A binder for this site must cover nonpolar side chains while accommodating the acidic and basic groups scattered among them, on a surface built from helices and a loop. The target is a helix-turn-helix transcriptional regulator from Xanthomonadaceae, and the binder is a nanobody. All structures and all changes in binding described here come from computation, not experiment.

Target sequence: MEPHCTNMLRIGEVCRRTGLSKSQVHRLTADFGFPRPIKLGKRATAWIEAEVESWLQQRITATREVA

Starting nanobody: QVQLQESGGGLVMTGGSLRLSCAVSGRTSSISSMAWFRQAPGKEREFVSGMNWLFGYTYSADSVKDRFTISRDKTKNTVYLQMNSLKPEDTAVYYCAAKGVRNLGGFRNEKDYDYWGQGTQVTVSS

Backbone model:
């Protein structure tokens, strides 16, 4: 049986994939506009890859709709 | 174009309950957040409760967080506000609002919401 693992992203990869700055990611997270992170330790925070990709897909879909 | 229509308002006694509904139509895939705001006579419109559309995270103003619950039915494109333990100070016109995905503004500021319903009156009598 192949293992299925949840991929986790750190802030740097989140920024690279989304185009957001670190401060934008934190602000959106605090305002419930971005996937909620998981704390891995006192100074270690991560985001679930699938959730970040879903957030991106929502924006892509909305941008491509005819107004 | 997103259209919002509130319903479910009315007259209720102190301590009673109401459930407001907001029917959402149009290009709903463009919505990032939904919220309820209210405006009492002689006051500015204020945030009541909001929901992240994609992930379902919710947030309610401190004055209502133990009494009001926002929810949605994805199959009907409908957002609800369950209001329990109503008080006279909850008397207001309640507005449903939607924020588009292009707007990265915050959850609670009415200026960040692109689409608004016409409002539904809630009156709580003593």

Residues are numbered sequentially along each chain, not by an antibody scheme. Mutations always refer to the binder, and each round is compared with the parent sequence, the best design up to that point.

Round 1 tests N52S+Y57F+V101Y+F107R, which is predicted to bind more weakly. In the parent sequence, binder N52 and Y57 hydrogen-bond to the backbone of target F32 and R36, respectively. Binder V101 lies against target Q58 and A62, and binder F107 against target F32. The variant cannot be placed reliably, so its contacts are unknown and no single mutation can be blamed.

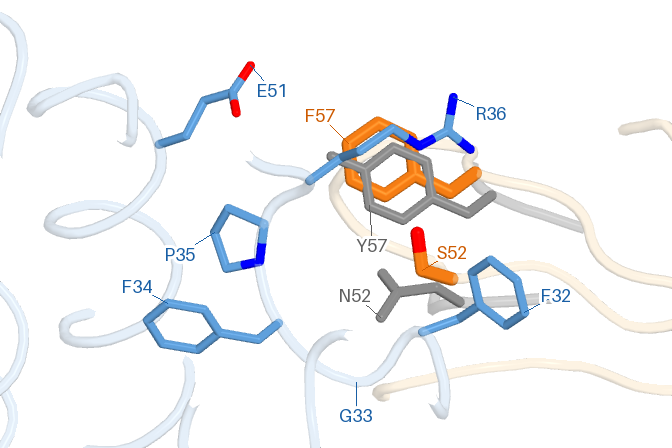
Y57F and N52S near target F32, P35 and R36, with old side chains gray, new ones orange and target residues blue. Dashes in these pictures mark polar contacts in a single prediction; the text goes by what most predictions agree on, which may be fewer bonds.

Round 2 makes K99L in CDR3, and the variant is predicted to bind more tightly. Neither lysine nor leucine keeps a steady contact with the target, so the interface does not explain the gain. K99L enters the parent sequence.

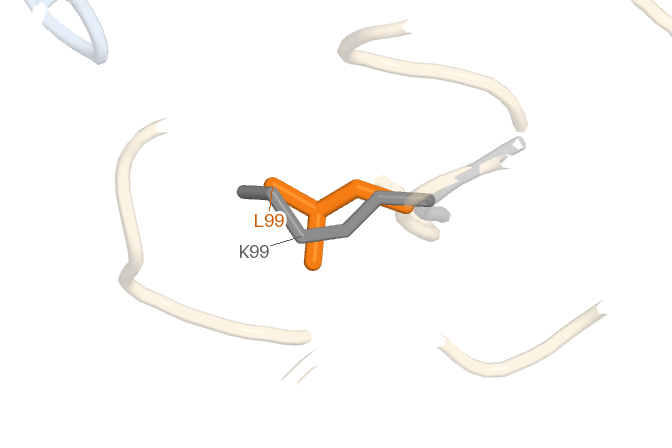
K99L, with no target residue near enough to draw.

In round 3, R102L+G106N is expected to bind more tightly, and both CDR3 mutations are kept. Arginine at 102 grazes target R59, and leucine grazes R59, A62 and T63, so a positive charge leaves the neighborhood of another. Asparagine at 106 packs against target D31, where glycine offered a backbone hydrogen bond, and binder F107 gains contact with target G33. Either mutation could contribute.

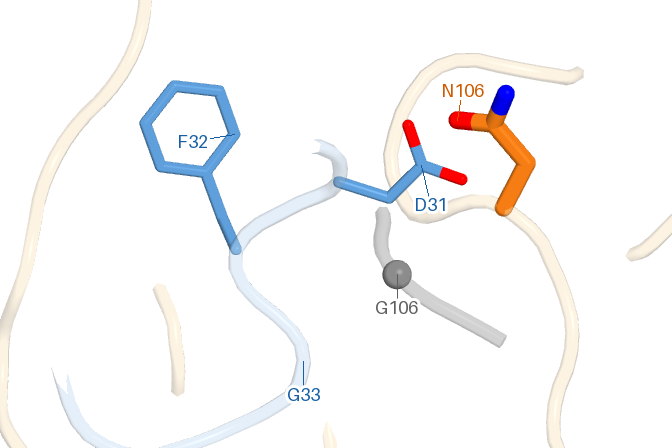
G106N beside target D31, F32 and G33.

Round 4 combines S32E+E110I+Y113M+D114N, with tighter binding predicted. In CDR1, a serine that only brushes target Q58 becomes a glutamate forming a salt bridge with target R59. The CDR3 positions have no stable target contact before or after, and binder F107 loses its contact with target G33. The charge pair is a plausible source of the gain, although it is not tested alone. All four mutations carry forward.

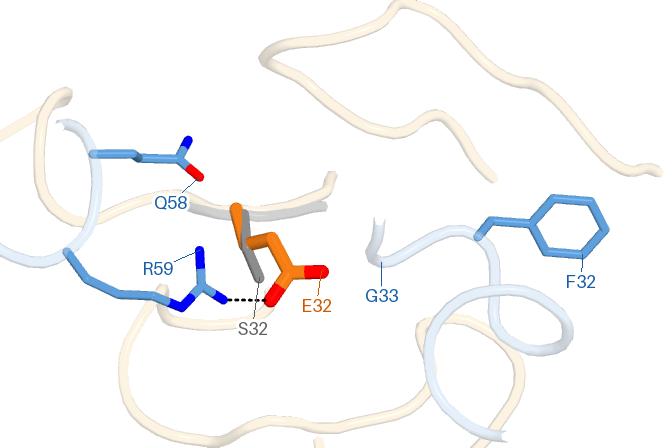
S32E with target Q58 and R59.

The reversion N106G, in round 5, is predicted to bind much more weakly. Asparagine in the parent sequence both hydrogen-bonds to target D31 and packs against it, whereas glycine only skims target D31, F32 and G33. Binder R108 loses its salt bridge to target D31, binder L104 loses its backbone hydrogen bond to target R27, and binder D112 comes close to the like charge of target D31. A new backbone bond from binder F107 does not compensate. The asparagine, which stays, probably helps organize CDR3 around the aspartate.

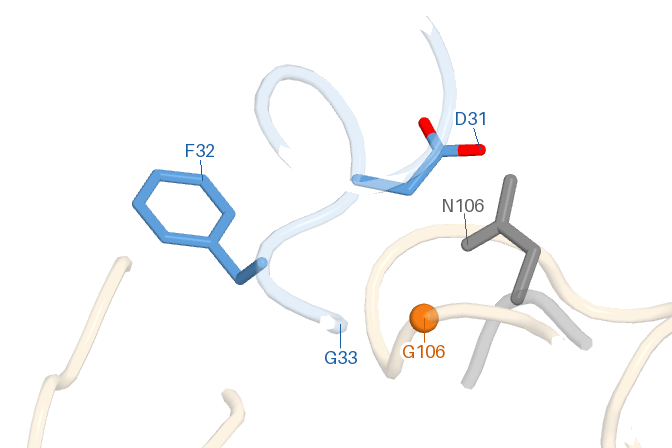
N106G next to target D31, F32 and G33.

For E32R+L54H+Y57D+V101Y in round 6, the prediction is much weaker binding. No trustworthy pose emerges, so only the old contacts offer clues. The mutations replace the acidic partner of target R59 with a like charge, remove the leucine against target S54 and Q58, strip the ring from the target loop, and enlarge the valine beside target Q58, R59 and A62. Any of these could matter, and none is adopted.

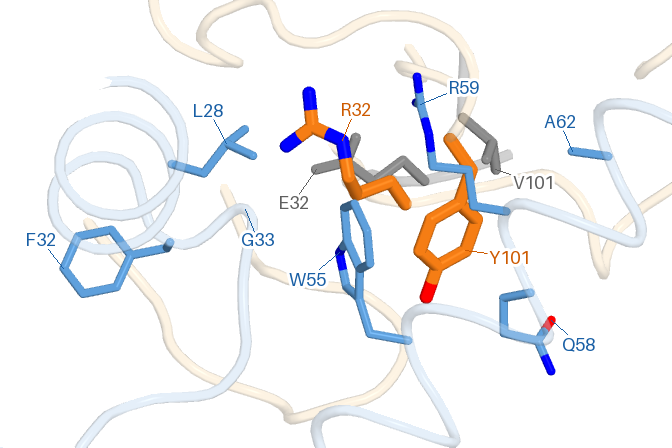
V101Y and E32R near target W55, Q58, R59 and A62.

Round 7 introduces F107L, which is predicted to bind more weakly. Leucine still rests on target F32, but binder Y57 no longer does. An aromatic ring at 107 may fit the target phenylalanine better and support the neighboring packing, so the parent sequence keeps it.

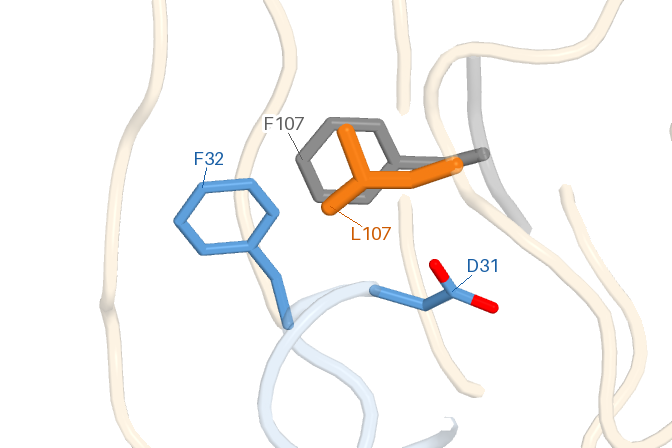
F107L with target D31 and F32.

Y57K follows in round 8 and is expected to bind far more weakly. The CDR2 tyrosine covers target F32, P35 and R36 and hydrogen-bonds to the R36 backbone. Lysine still reaches target F32 and R36, but it loses the proline contact and the hydrogen bond, and sets a positive charge beside the arginine. Lost packing and repulsion probably both count. Tyrosine remains.

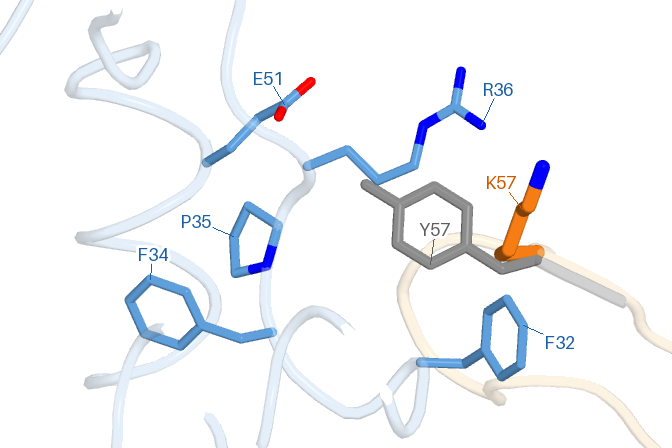
Y57K alongside target F32, P35 and R36.

With S29H in round 9, predicted binding is essentially unchanged. Histidine preserves the hydrogen bond that the CDR1 serine makes to target E65 and adds packing against target T61 and E65. The extra contact brings no evident benefit, and serine stays.

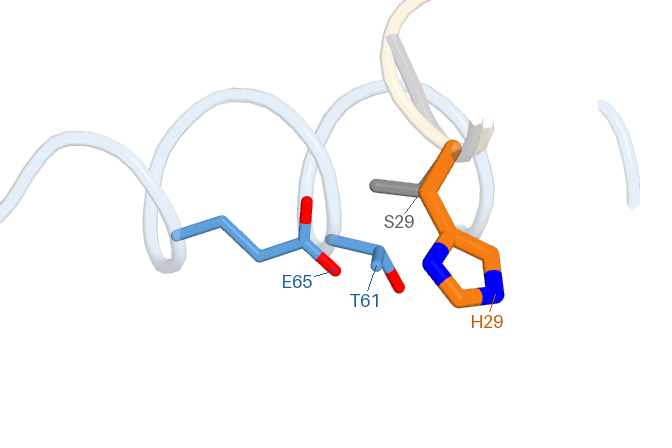
S29H near target T61 and E65.

Round 10 pairs Y57N+Y59G, and this variant is predicted to bind much more weakly. Asparagine touches target F32 and R36 but lacks the tyrosine's proline contact and hydrogen bond, while glycine all but abandons target F32. The salt bridge from binder R108 to target D31 also disappears. Removing both rings likely leaves the target loop poorly covered, despite small additions to packing elsewhere. The pair is discarded.

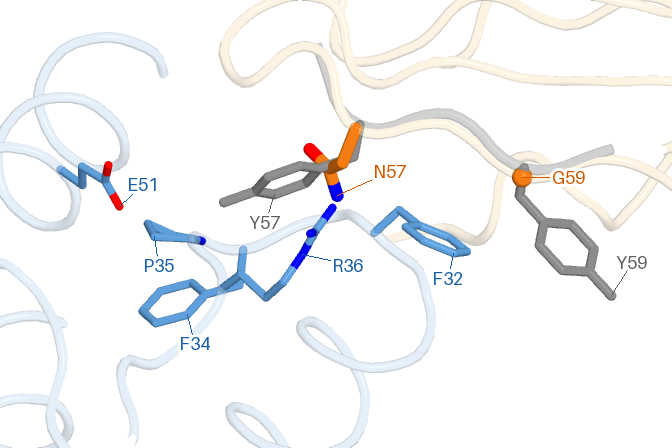
Y57N and Y59G by target F32, P35 and R36.

Weaker binding is predicted for L104M+R108N in round 11. Methionine keeps the leucine's backbone hydrogen bond to target R27 and its packing on L28, but not its contact with W55. Asparagine at 108 has no lasting target contact, whereas arginine pairs with target D31 and lies against F32. The lost salt bridge is a reasonable suspect, but the two effects cannot be separated. The parent sequence stands.

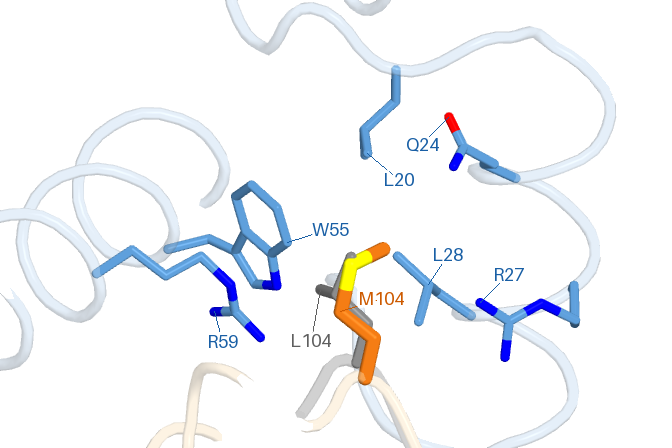
L104M among target R27, L28 and W55.

Round 12 makes W53L in CDR2, which is predicted to bind more tightly. Neither residue contacts the target consistently, so the cause is not visible at the interface. An effect on the shape of CDR2 is possible. W53L joins the parent sequence.

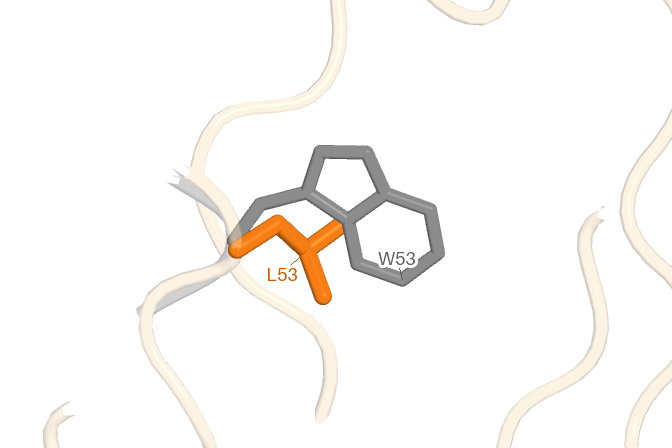
W53L, with no target residue within drawing range.

In round 13, E32D+L53V+L102R+N106G is expected to bind much more weakly and is set aside. Aspartate preserves the salt bridge to target R59, and position 53 remains out of contact. Arginine at 102 gives up the leucine's packing on target R59, and glycine again loses the asparagine's hold on target D31. Hydrogen bonds from binder R27, N52 and L104 also vanish. N106G was very costly alone and may account for much of this result.

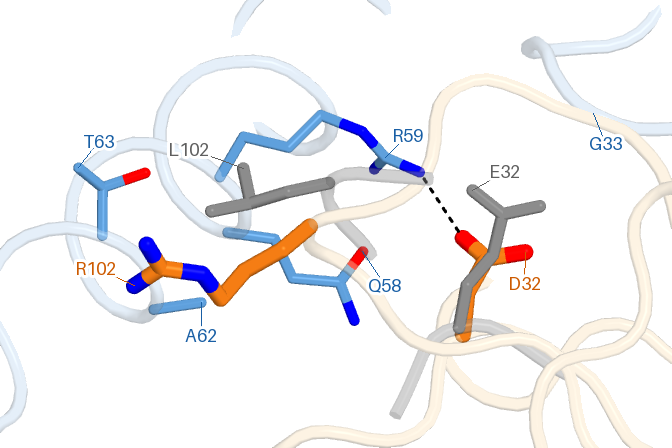
E32D and L102R near target Q58, R59, A62 and T63.

S29F, in round 14, leaves predicted binding about the same. Phenylalanine trades the hydrogen bond to target E65 for packing on target T61, A62 and E65. Either the exchange is even or neither interaction matters much. Serine is retained.

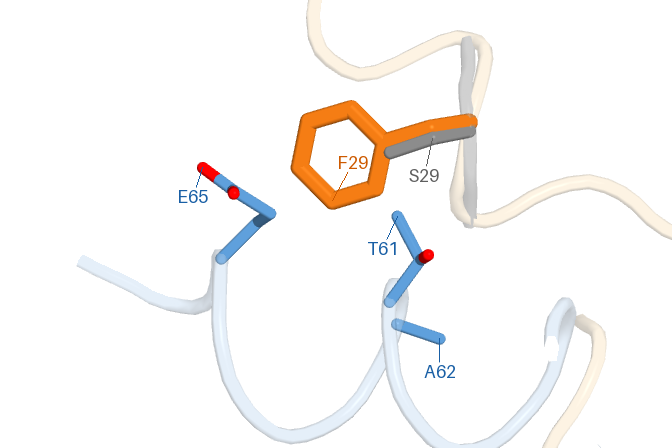
S29F with target T61, A62 and E65.

Round 15 tests S29K, which is predicted to bind about as tightly as the parent sequence. Lysine lies against target T61 and E65, losing the hydrogen bond and forming no salt bridge despite the opposite charges. Position 29 appears tolerant of quite different chemistries, and it is left as serine.

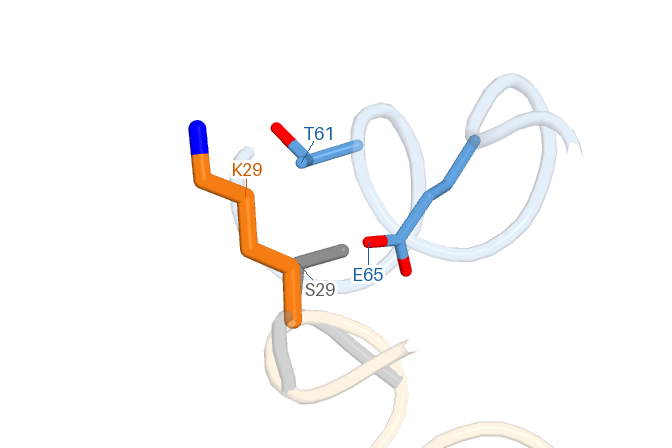
S29K beside target T61 and E65.

The combination Y59F+L104F+N106S+F107Q in round 16 is predicted to bind more weakly. Phenylalanine at 59 still packs on target F32, and serine at 106 keeps a hydrogen bond to target D31 without the packing. Phenylalanine at 104 loses the leucine's contacts with target R27 and L28. Glutamine at 107 exchanges packing on target F32 for backbone-mediated hydrogen bonds with target D31 and F32. Binder V101 and L102 also loosen their hold on target R59. The new polar contacts seem insufficient to offset these losses, and the set is dropped.

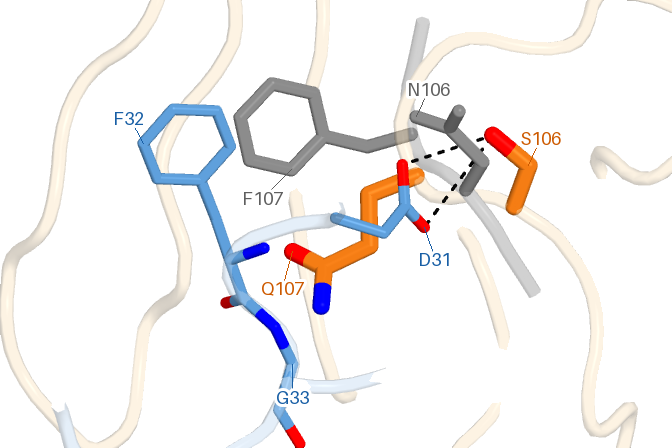
F107Q and N106S with target D31, F32 and G33.

Round 17 applies S30T+F55Q+Y57N+Y59L, for which much weaker binding is predicted. Threonine makes firmer contact with target A62, and leucine at 59 still meets target F32. Glutamine at 55 touches target F34 and P35 but loses the phenylalanine's packing on target E51 and W55. Asparagine at 57 again lacks the proline contact and hydrogen bond, and binder R108 comes off target F32. The loss of aromatic surface in CDR2 is a likely cause, though it cannot be assigned to one position. None of these mutations is kept.

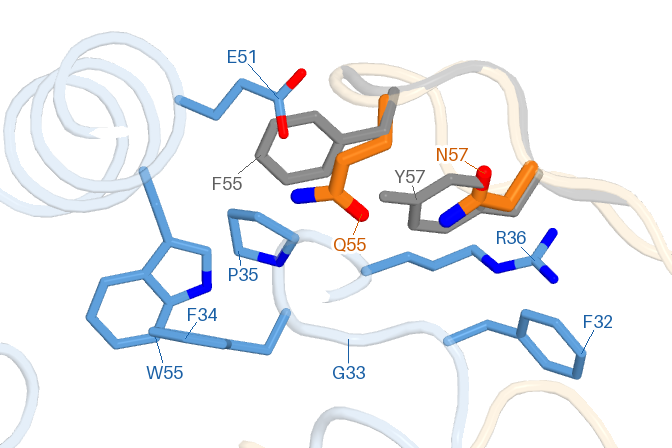
Y57N and F55Q near target F32, P35, R36, E51 and W55.

The best design is the parent sequence established in round 12, carrying S32E+W53L+K99L+R102L+G106N+E110I+Y113M+D114N. It is predicted to bind much more tightly than the starting nanobody, and its interface is modelled with confidence.

Final nanobody: QVQLQESGGGLVMTGGSLRLSCAVSGRTSSIESMAWFRQAPGKEREFVSGMNLLFGYTYSADSVKDRFTISRDKTKNTVYLQMNSLKPEDTAVYYCAALGVLNLGNFRNIKDMNYWGQGTQVTVSS

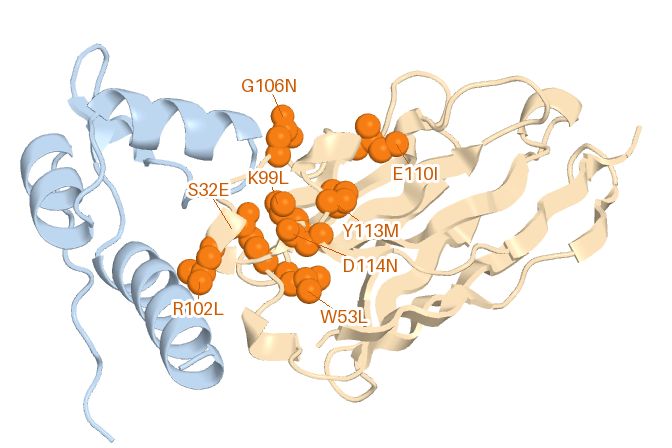
The whole final complex, with the target pale blue, the binder pale orange and side chains that differ from the start as orange spheres.

The predictions favor a binder that covers the target loop from F32 to R36 with aromatic rings and supplies polar partners for target D31 and R59. Single mutations give the clearest support for tyrosine at binder position 57, phenylalanine at 107 and asparagine at 106. Combined mutations suggest, less directly, glutamate at 32 for target R59, arginine at 108 for target D31, aromatic residues at 55 and 59, and aliphatic residues at 101, 102 and 104 against the target helices. Leucine is favored over the starting residues at binder positions 53 and 99 for reasons the contacts do not reveal, while position 29 accepts serine, histidine, phenylalanine or lysine about equally. The changes to avoid are glycine at 106, removal of the rings around target F32 and P35, and a positive charge beside target R36 or, less certainly, R59.